An antibody Fv against a BON domain-containing protein

The starting design is an antibody Fv bound, in a model, to a BON domain-containing protein from a Planctomycetota bacterium. The structures and every change in binding described here are computed predictions, and none has been confirmed by measurement.

Target sequence, possibly one domain of the protein: MENPSHLRHELENRIRTHTGRRIRDLAIELRPERVVLRGHTSTYYLKQLAQHGVREILPHVSLENAIIVEGQASLAG

Starting design: VH: QVQLVQSGAEVKKPGASVKVSCKASGYTFTDALIHWVRQAPGQGLEWMGEILISSGSTNYNEKFNTRVTMTRDTSTSTVYMELSSLRSEDTAVYYCVLMYHDEDVPGMTYWGQGTTVTVSS VL: DIQLTQSPSFLSASVGDRVTITCSASTSDGEIEWYQQKPGKAPKLLIYTASKLQSGVPSRFSGSGSGTEFTLTISSLQPEDFATYYCHQLSSDSSTFGQGTKLEIK

The predicted pose of the binder on its target:
């Protein structure tokens, strides 16, 4: 069994690599049934890249992508 | 000049598979998404899925998840979409589309010319 | 399941008219884009991030809206604007096109 702290660091590094560190306040919550991503970003493209980063390490995990996109017309209300 | 060139038209029977290629040029073949979008005759656009070029990571539309496979070959700057267990309703034009984030290339800006796939019994 | 509903499905208008097409999304968690498609051609991006005009697109095209309701406006319709228009929503885990609006020039 991988150490949860080690897995969290691997996920963080992969996401930061794909997104060019452009997800602010990135946080990864490892739950028994799913992974939750939190943070703030400027585009849905970067939010998609973060999700790809998780899938490269955990290809079948249940994933909740709760990263907030901060833009003029794309902000979640 | 970004350019996406797709393989030629295909005629298939129901139950067969088709593999469409999309060769990219004119940009760095790295952290970009290639989407696949299809359009049946006289109908609208339908997103099939995406592949991240750098890693090969995929995300498929649930409608196609059991039948679609997307791959890439970075040495030839080519992505592939394979659709199996073909039905007549899979008759469509299939487009590859490049997306990556930078200030000069927003969204789904660069489209391939399309590949016509005809599925007939 | 993300749904995009365009209105109207068909629109007939004269050169010089102001034309408005609407797009209603089932979720606010997504970026809206607008595309123009002419017969036999691949779609062309007009508007991204709901309101930003793609390079090379005439200024008579504009986009607006937020949340779940969005519009594409052509301020003075030209003969070359005869086409089908699609809205598209890009979310974190999926992508969805509206059913399209066919614009016919009288």
């Amino acid at each position: 069994m991988e150490n949860p702290s080690h897995l969290r660091h691997e996920l963080e590094n992969r996401i930061r690599t794909h997104t060019g560190r452009r997800i602010r306040d990135l946080a990864i919550e490892l739950r028994p049934e799913r992974v939750v991503l939190r943070g703030h970003t400027s585009t849905y493209y970067l939010k998609q890249l973060a999700q790809h980063g998780v899938r490269e390490i955990l290809p079948h995990v249940s994933l909740e992508n709760a990263i907030i996109v901060e833009g003029q017309a794309s902000l979640a209300g | 000049q970004v350019q996406l060139v797709q393989s030629g038209a295909e005629v298939k029977k129901p139950g067969a598979s088709v593999k469409v290629s999309c060769k990219a040029s004119g940009y760095t073949f790295t952290d970009a998404l290639i989407h696949w979008v299809r359009q049946a005759p006289g109908q609208g656009l339908e997103w099939m899925g995406e592949i991240l070029i750098s890693s090969g990571s995929t995300n498929y539309n649930e409608k196609f998840n059991t039948r679609v496979t997307m791959t890439r070959d970075t040495s030839t700057s080519t992505v592939y979409m394979e659709l199996s267990s073909l039905r007549s309703e899979d008759t469509a034009v299939y487009y590859c589309v490049l997306m990556y984030h930078d200030e000069d290339v927003p969204g789904m800006t660069y489209w391939g010319q399309g590949t016509t796939v005809t599925v007939s019994s | 399941d993300i749904q995009l509903t365009q209105s109207p499905s068909f629109l007939s208008a004269s050169v010089g008219d102001r034309v408005t097409i609407t797009c209603s999304a089932s979720t606010s968690d997504g970026e809206i884009e607008w595309y123009q498609q002419k017969p036999g051609k691949a779609p062309k991006l007009l508007i991204y991030t709901a309101s930003k005009l793609q390079s090379g697109v005439p200024s008579r095209f504009s986009g607006s809206g937020s949340g779940t309701e969005f519009t594409l406006t052509i301020s003075s319709l030209q003969p070359e604007d005869f086409a089908t228009y699609y809205c598209h929503q890009l979310s974190s885990d999926s992508s969805t096109f509206g059913q399209g609006t066919k614009l016919e020039i009288k």

Binder residues are marked HC (heavy chain) or LC (light chain) and numbered sequentially along each chain. Residues without a chain mark belong to the target.

The Fv sits mainly on a helical stretch running from target Y44 to E56. HC L33, HC M99 and HC H101 pack against Y45, while CDR-H2 meets Q48, L49, H52 and E56, largely through hydrogen bonds. The light chain gathers around Y44 and K47. Each mutant is made from the baseline, the best design up to that point, and compared with it.

1. HC F29->S replaces an aromatic residue of CDR-H1 that has no steady contact with the target. Introducing it is predicted to raise binding, and the mutant becomes the baseline. The serine makes no steady contact either, but the pose shifts and HC D31 gains a hydrogen bond to H18. The effect is presumably indirect: a phenylalanine here usually supports the loop from within, and removing it may let the loop settle differently.

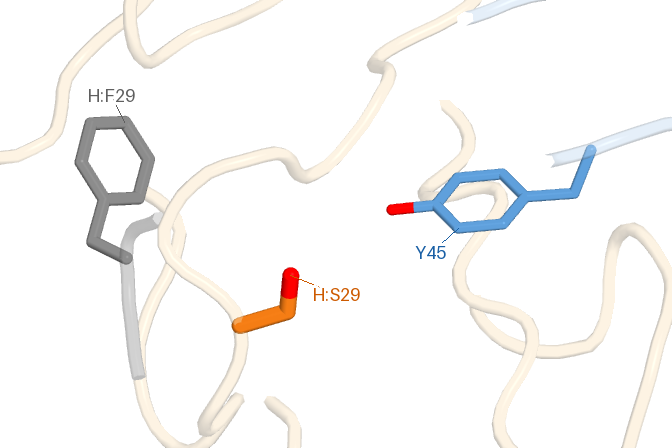
HC F29->S near target Y45, with the old binder laid onto the new pose; in the close-ups the old side chain is gray, the new one orange and target residues blue. In every panel, a dashed line is a polar contact in that particular model; a bond that most other predictions lack is treated as absent in the text.

2. HC S57->R alters a CDR-H2 serine that hydrogen-bonds to H52 and packs against H52 and E56. In the prediction, this mutant comes out far behind the baseline. No reliable pose emerges, so its contacts cannot be read. Although arginine might seem a natural partner for E56, it is probably too long for a place where a small hydroxyl fits closely.

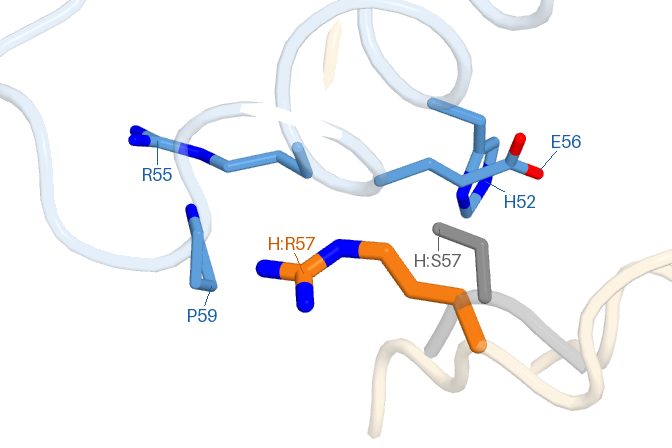
HC S57->R with target H52, R55, E56 and P59.

3. HC E50->Q/HC S57->Y changes the same serine together with a glutamate that hydrogen-bonds to Q48 and H52. This variant is predicted to lose affinity and is set aside. The glutamine keeps its bond to Q48, and the tyrosine packs against H52 and R55, but neither hydrogen-bonds to H52. The pose shifts, adding light-chain contacts with Y44, Y45 and Q48 while HC L33 leaves Q48, HC L52 leaves L49 and LC T49 leaves Q72. Bulk at HC 57 may again be unwelcome, though the two replacements cannot be separated here.

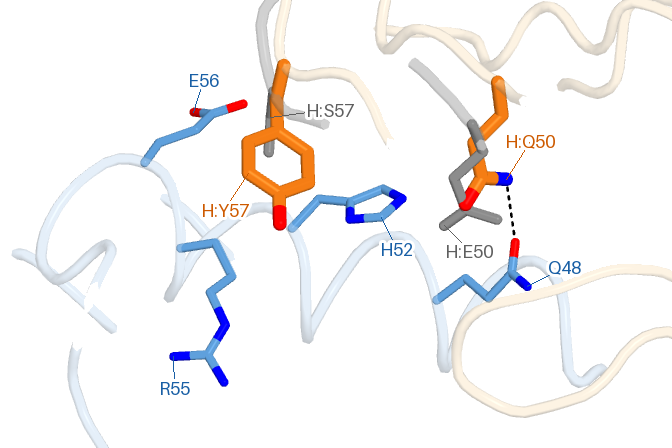
HC E50->Q/HC S57->Y with target Q48, H52, R55 and E56.

4. HC D31->G removes a CDR-H1 side chain that packs against and hydrogen-bonds to H18, at a position whose backbone bonds to Y45. The replacement is predicted to improve affinity, and it is carried forward. The backbone bond to Y45 survives. HC P106 now packs on T43 and LC E31 bonds to the backbone of Y44, although HC L33 loses touch with Q48. The aspartate's contact with H18 seems to have been worth less than the room it occupied, or the cost of stripping water from its charge.

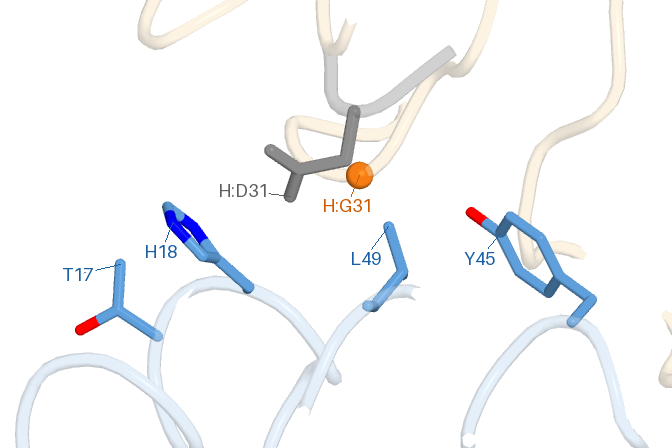
HC D31->G with target T17, H18, Y45 and L49.

5. HC H101->E puts an acid in place of a CDR-H3 histidine that packs against R22 and Y45 and bonds to Y45 through its backbone. The computed result is an equally good binder, so the baseline stands. The glutamate forms a salt bridge with R22 and packs against Y45 and L46, but the backbone bond is gone. The new interaction plausibly just pays for the lost one.

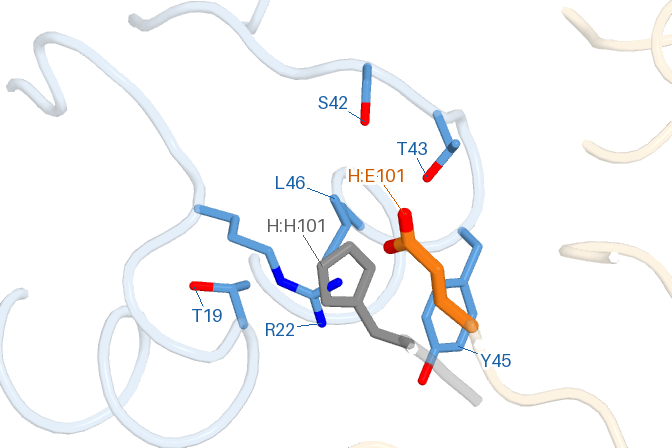
HC H101->E with target T19, R22, T43, Y45 and L46.

6. LC E31->G/LC S92->A trims two side chains. The CDR-L1 glutamate packs against Y44 and bonds to its backbone, and the CDR-L3 serine packs against K47. Introducing the pair is expected to raise binding, and both replacements enter the baseline. The alanine still packs against K47, while the glycine only grazes Y44 and Q72. The neighbouring LC G30 gains a backbone hydrogen bond to Q72, and LC S91 loses one to Q48. A less encumbered CDR-L1 may lie more favourably against the target, but neither replacement is tested alone, so the credit belongs to the pair.

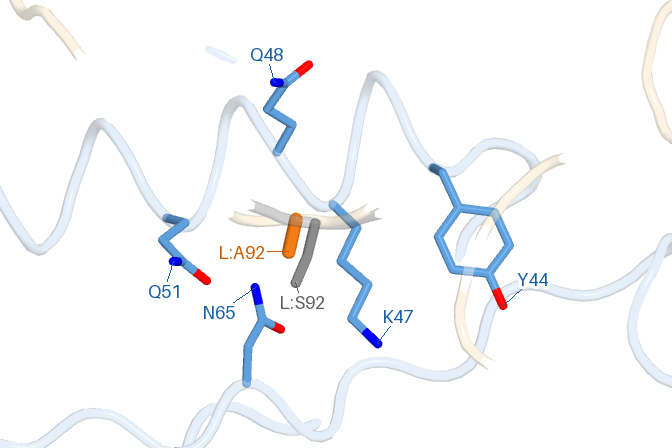
LC S92->A with target Y44, K47, Q48, Q51 and N65.

7. HC M99->I exchanges one hydrophobic residue for another where CDR-H3 packs against Y45. The mutant is predicted to fall behind the baseline and is not kept. Isoleucine also packs against Y45, so the contacts do not explain the loss. Its stiffer, branched side chain may fit this loop less easily than flexible methionine.

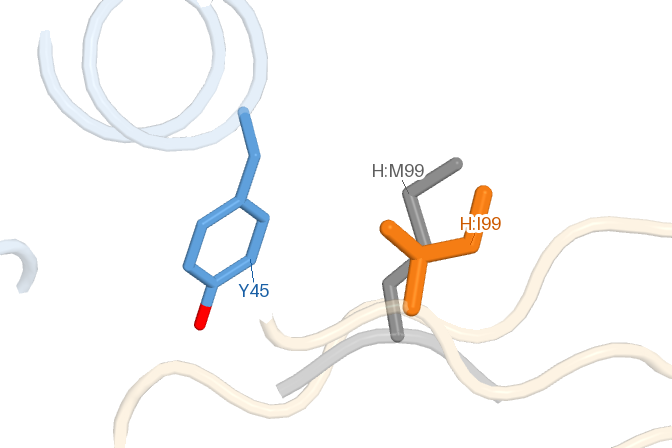
HC M99->I with target Y45.

8. HC S57->R/LC D29->N combines arginine at the serine facing H52 and E56 with neutralisation of a CDR-L1 aspartate, which hydrogen-bonds to Y44 and forms a salt bridge with K47. The variant suffers a large loss of predicted affinity. As in mutant 2, the model finds no dependable pose. The arginine alone could account for this, so little can be concluded about the asparagine.

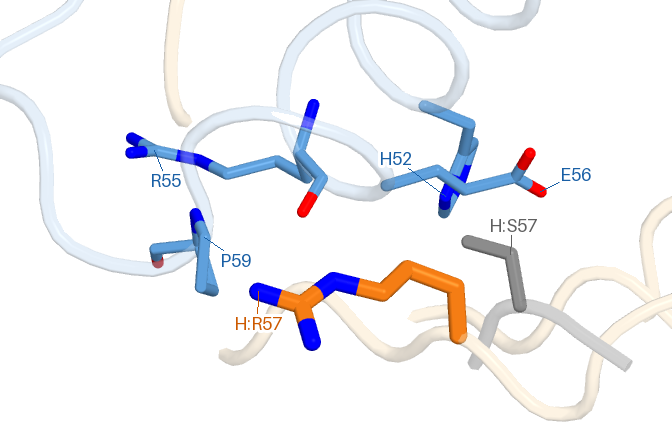
HC S57->R with target H52, R55, E56 and P59.

9. HC M99->I/HC G107->A again replaces the methionine on Y45, now along with a CDR-H3 glycine that makes no lasting target contact. Together they leave predicted affinity about as it is, and the baseline is unchanged. The isoleucine packs against Y45, the alanine stays clear of the target, and LC L90 loses its packing on Y44. Comparison with mutant 7 suggests that the alanine offsets the cost of the isoleucine, perhaps through the shape of the loop, though the contacts do not show how.

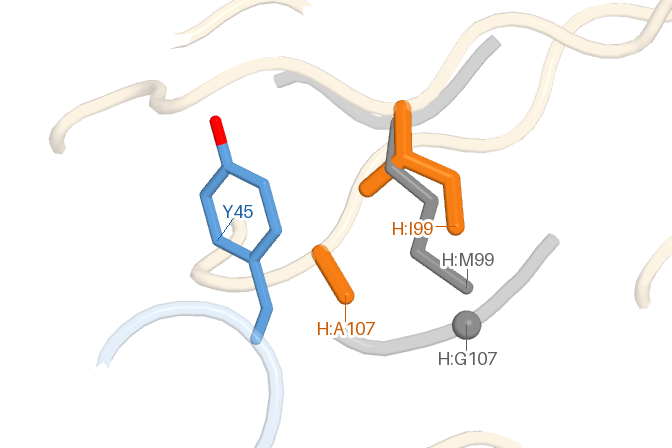
HC M99->I/HC G107->A with target Y45.

10. LC D29->Y substitutes an aromatic ring for the aspartate that engages Y44 and K47. This leaves the Fv a much weaker binder in the model. The tyrosine merely brushes Y44, and the hydrogen bond and salt bridge disappear. LC G30 also loses its backbone bonds to Y44 and Q72, and LC L90 comes off Y45. The short acid probably both complements the lysine and holds CDR-L1 where its backbone can reach the target.

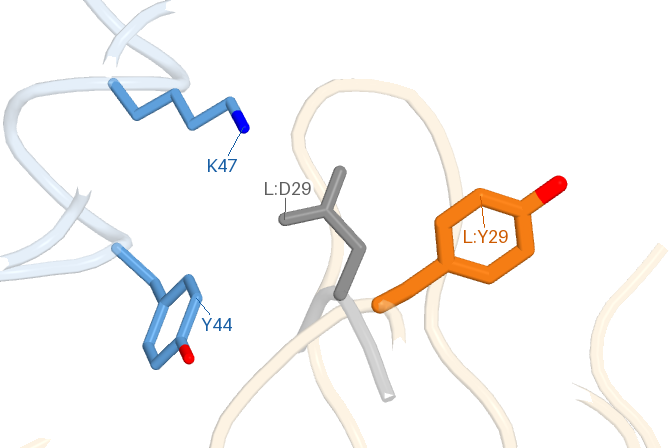
LC D29->Y with target Y44 and K47.

11. HC E103->D shortens a CDR-H3 acid that has no persistent contact with the target. Introducing it should, by the prediction, leave binding intact, and the baseline is retained. The aspartate forms a salt bridge with R22. As in mutant 5, pairing with this loop arginine brings no net gain, perhaps because water competes well for charges at the edge of an interface.

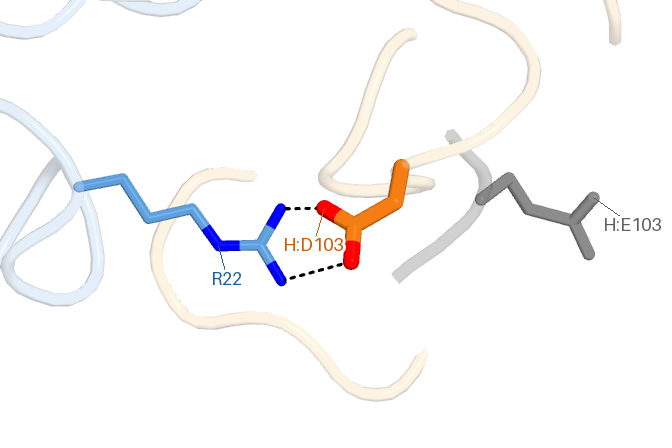
HC E103->D with target R22, the old binder laid onto the new pose.

12. HC G31->L/HC D102->Y enlarges the glycine whose backbone bonds to Y45 and replaces a CDR-H3 aspartate that only just reaches R22. The mutant is predicted to come out far behind the baseline. The leucine packs against H18 and keeps the backbone bond, while the tyrosine finds no steady partner. HC M99 gains a backbone bond to Y45, but LC L90 no longer packs on that residue. Crowding at HC 31 would agree with mutant 4, although the tyrosine may share the blame.

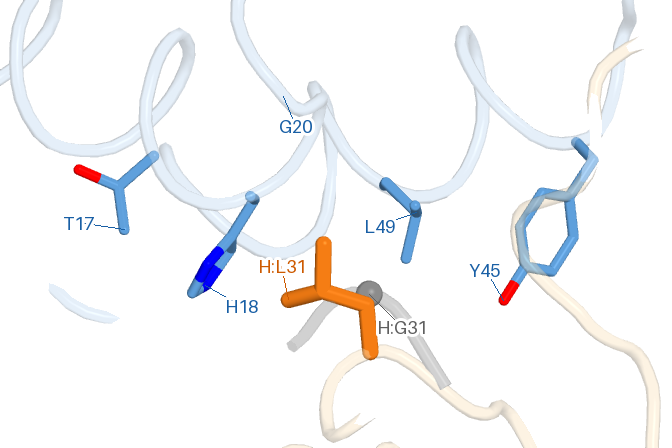
HC G31->L with target T17, H18, G20, Y45 and L49.

13. HC G31->Y places a large side chain at the same glycine beside Y45, this time with no other change. The variant is predicted to lose a great deal of affinity. The tyrosine packs against T17 and H18, bonds to the backbone of T17 and preserves the link to Y45. Elsewhere, however, HC P106 leaves T43 and LC L90 leaves Y45. A side chain here seems to prop the Fv out of its best seating, so that local contacts are bought at the expense of more useful ones.

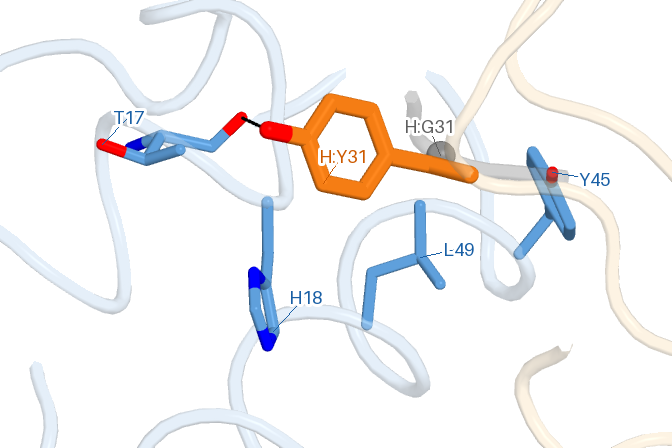
HC G31->Y with target T17, H18, Y45 and L49.

14. HC E50->L makes a hydrophobic residue of the glutamate that packs against and hydrogen-bonds to Q48 and H52. The replacement leaves computed affinity essentially as it is and is not adopted. The leucine makes only glancing contact with those residues, HC L33 loses H52, and LC S91 regains its backbone bond to Q48. The glutamate's bonds may do little more than repay the cost of burying a charge. This tolerance points to HC S57->Y as the likelier liability in mutant 3, without proving it.

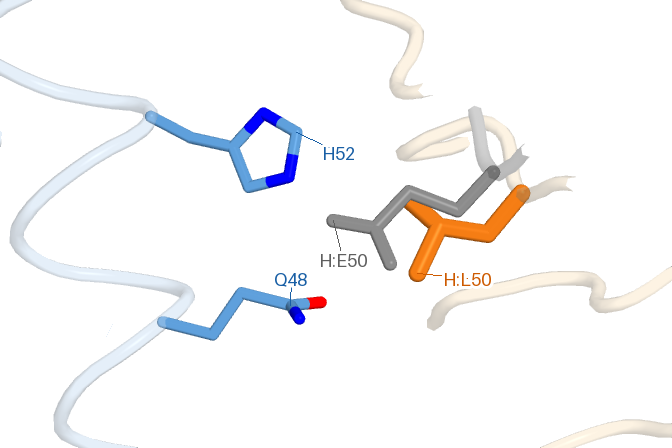
HC E50->L with target Q48 and H52.

15. LC G30->S adds a small side chain to the CDR-L1 glycine whose backbone bonds to Y44 and Q72. The prediction is a far weaker binder. The pose shifts, and the serine loses those bonds and only skims V69. LC D29 gives up its bond to Y44, HC L52 leaves H18 and HC S57 leaves E56. New contacts from LC G31 to Y44, HC N59 to Q51 and HC S55 to E56 do not compensate. The loop probably needs the close approach or the backbone angles that glycine allows.

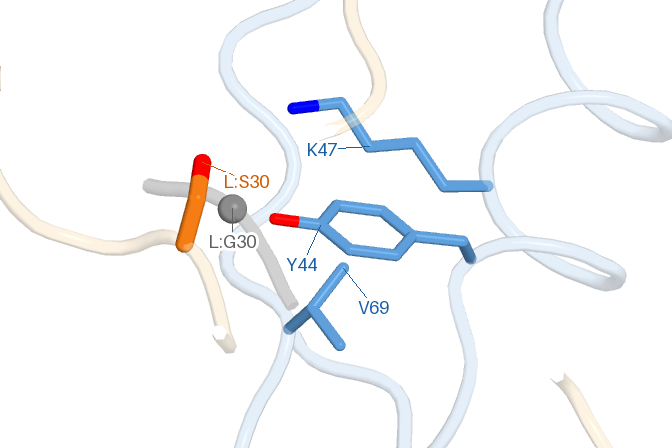
LC G30->S with target Y44, K47 and V69, the old binder laid onto the new pose.

The best design overall is mutant 6, which carries HC F29->S/HC D31->G/LC E31->G/LC S92->A. It is predicted to bind far better than the starting design, and its interface is modelled with confidence. All of its replacements make a side chain smaller.

Final design: VH: QVQLVQSGAEVKKPGASVKVSCKASGYTSTGALIHWVRQAPGQGLEWMGEILISSGSTNYNEKFNTRVTMTRDTSTSTVYMELSSLRSEDTAVYYCVLMYHDEDVPGMTYWGQGTTVTVSS VL: DIQLTQSPSFLSASVGDRVTITCSASTSDGGIEWYQQKPGKAPKLLIYTASKLQSGVPSRFSGSGSGTEFTLTISSLQPEDFATYYCHQLSADSSTFGQGTKLEIK

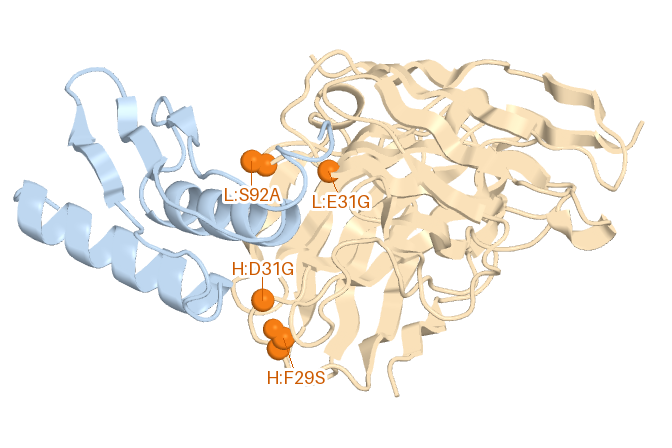
The whole final complex, with the target pale blue, the binder pale orange and the side chains that differ from the start shown as orange spheres.

The predictions favour a binder that closes tightly around target Y44 and Y45, with backbone hydrogen bonds doing much of the work. On the light chain, they favour a short acid at LC 29 for Y44 and K47, and glycine at LC 30 to reach Y44 and Q72. Glycine at LC 31 and alanine at LC 92 are favoured as a pair. On the heavy chain, glycine is preferred at HC 31 and serine over phenylalanine at HC 29. HC L33, HC M99 and LC L90 supply hydrophobic packing on Y45, with methionine preferred to isoleucine while HC 107 remains glycine. Further along the helix, H52 and E56 are best met by a small hydroxyl side chain at HC 57, whereas HC 50 accepts either glutamate or leucine.

The predictions argue against bulk at HC 31, HC 57 and LC 29, and against even a serine at LC 30. Added salt bridges to R22 earn no net gain, and new contacts with T17 and H18 do not appear to be worth disturbing the fit around Y44 and Y45.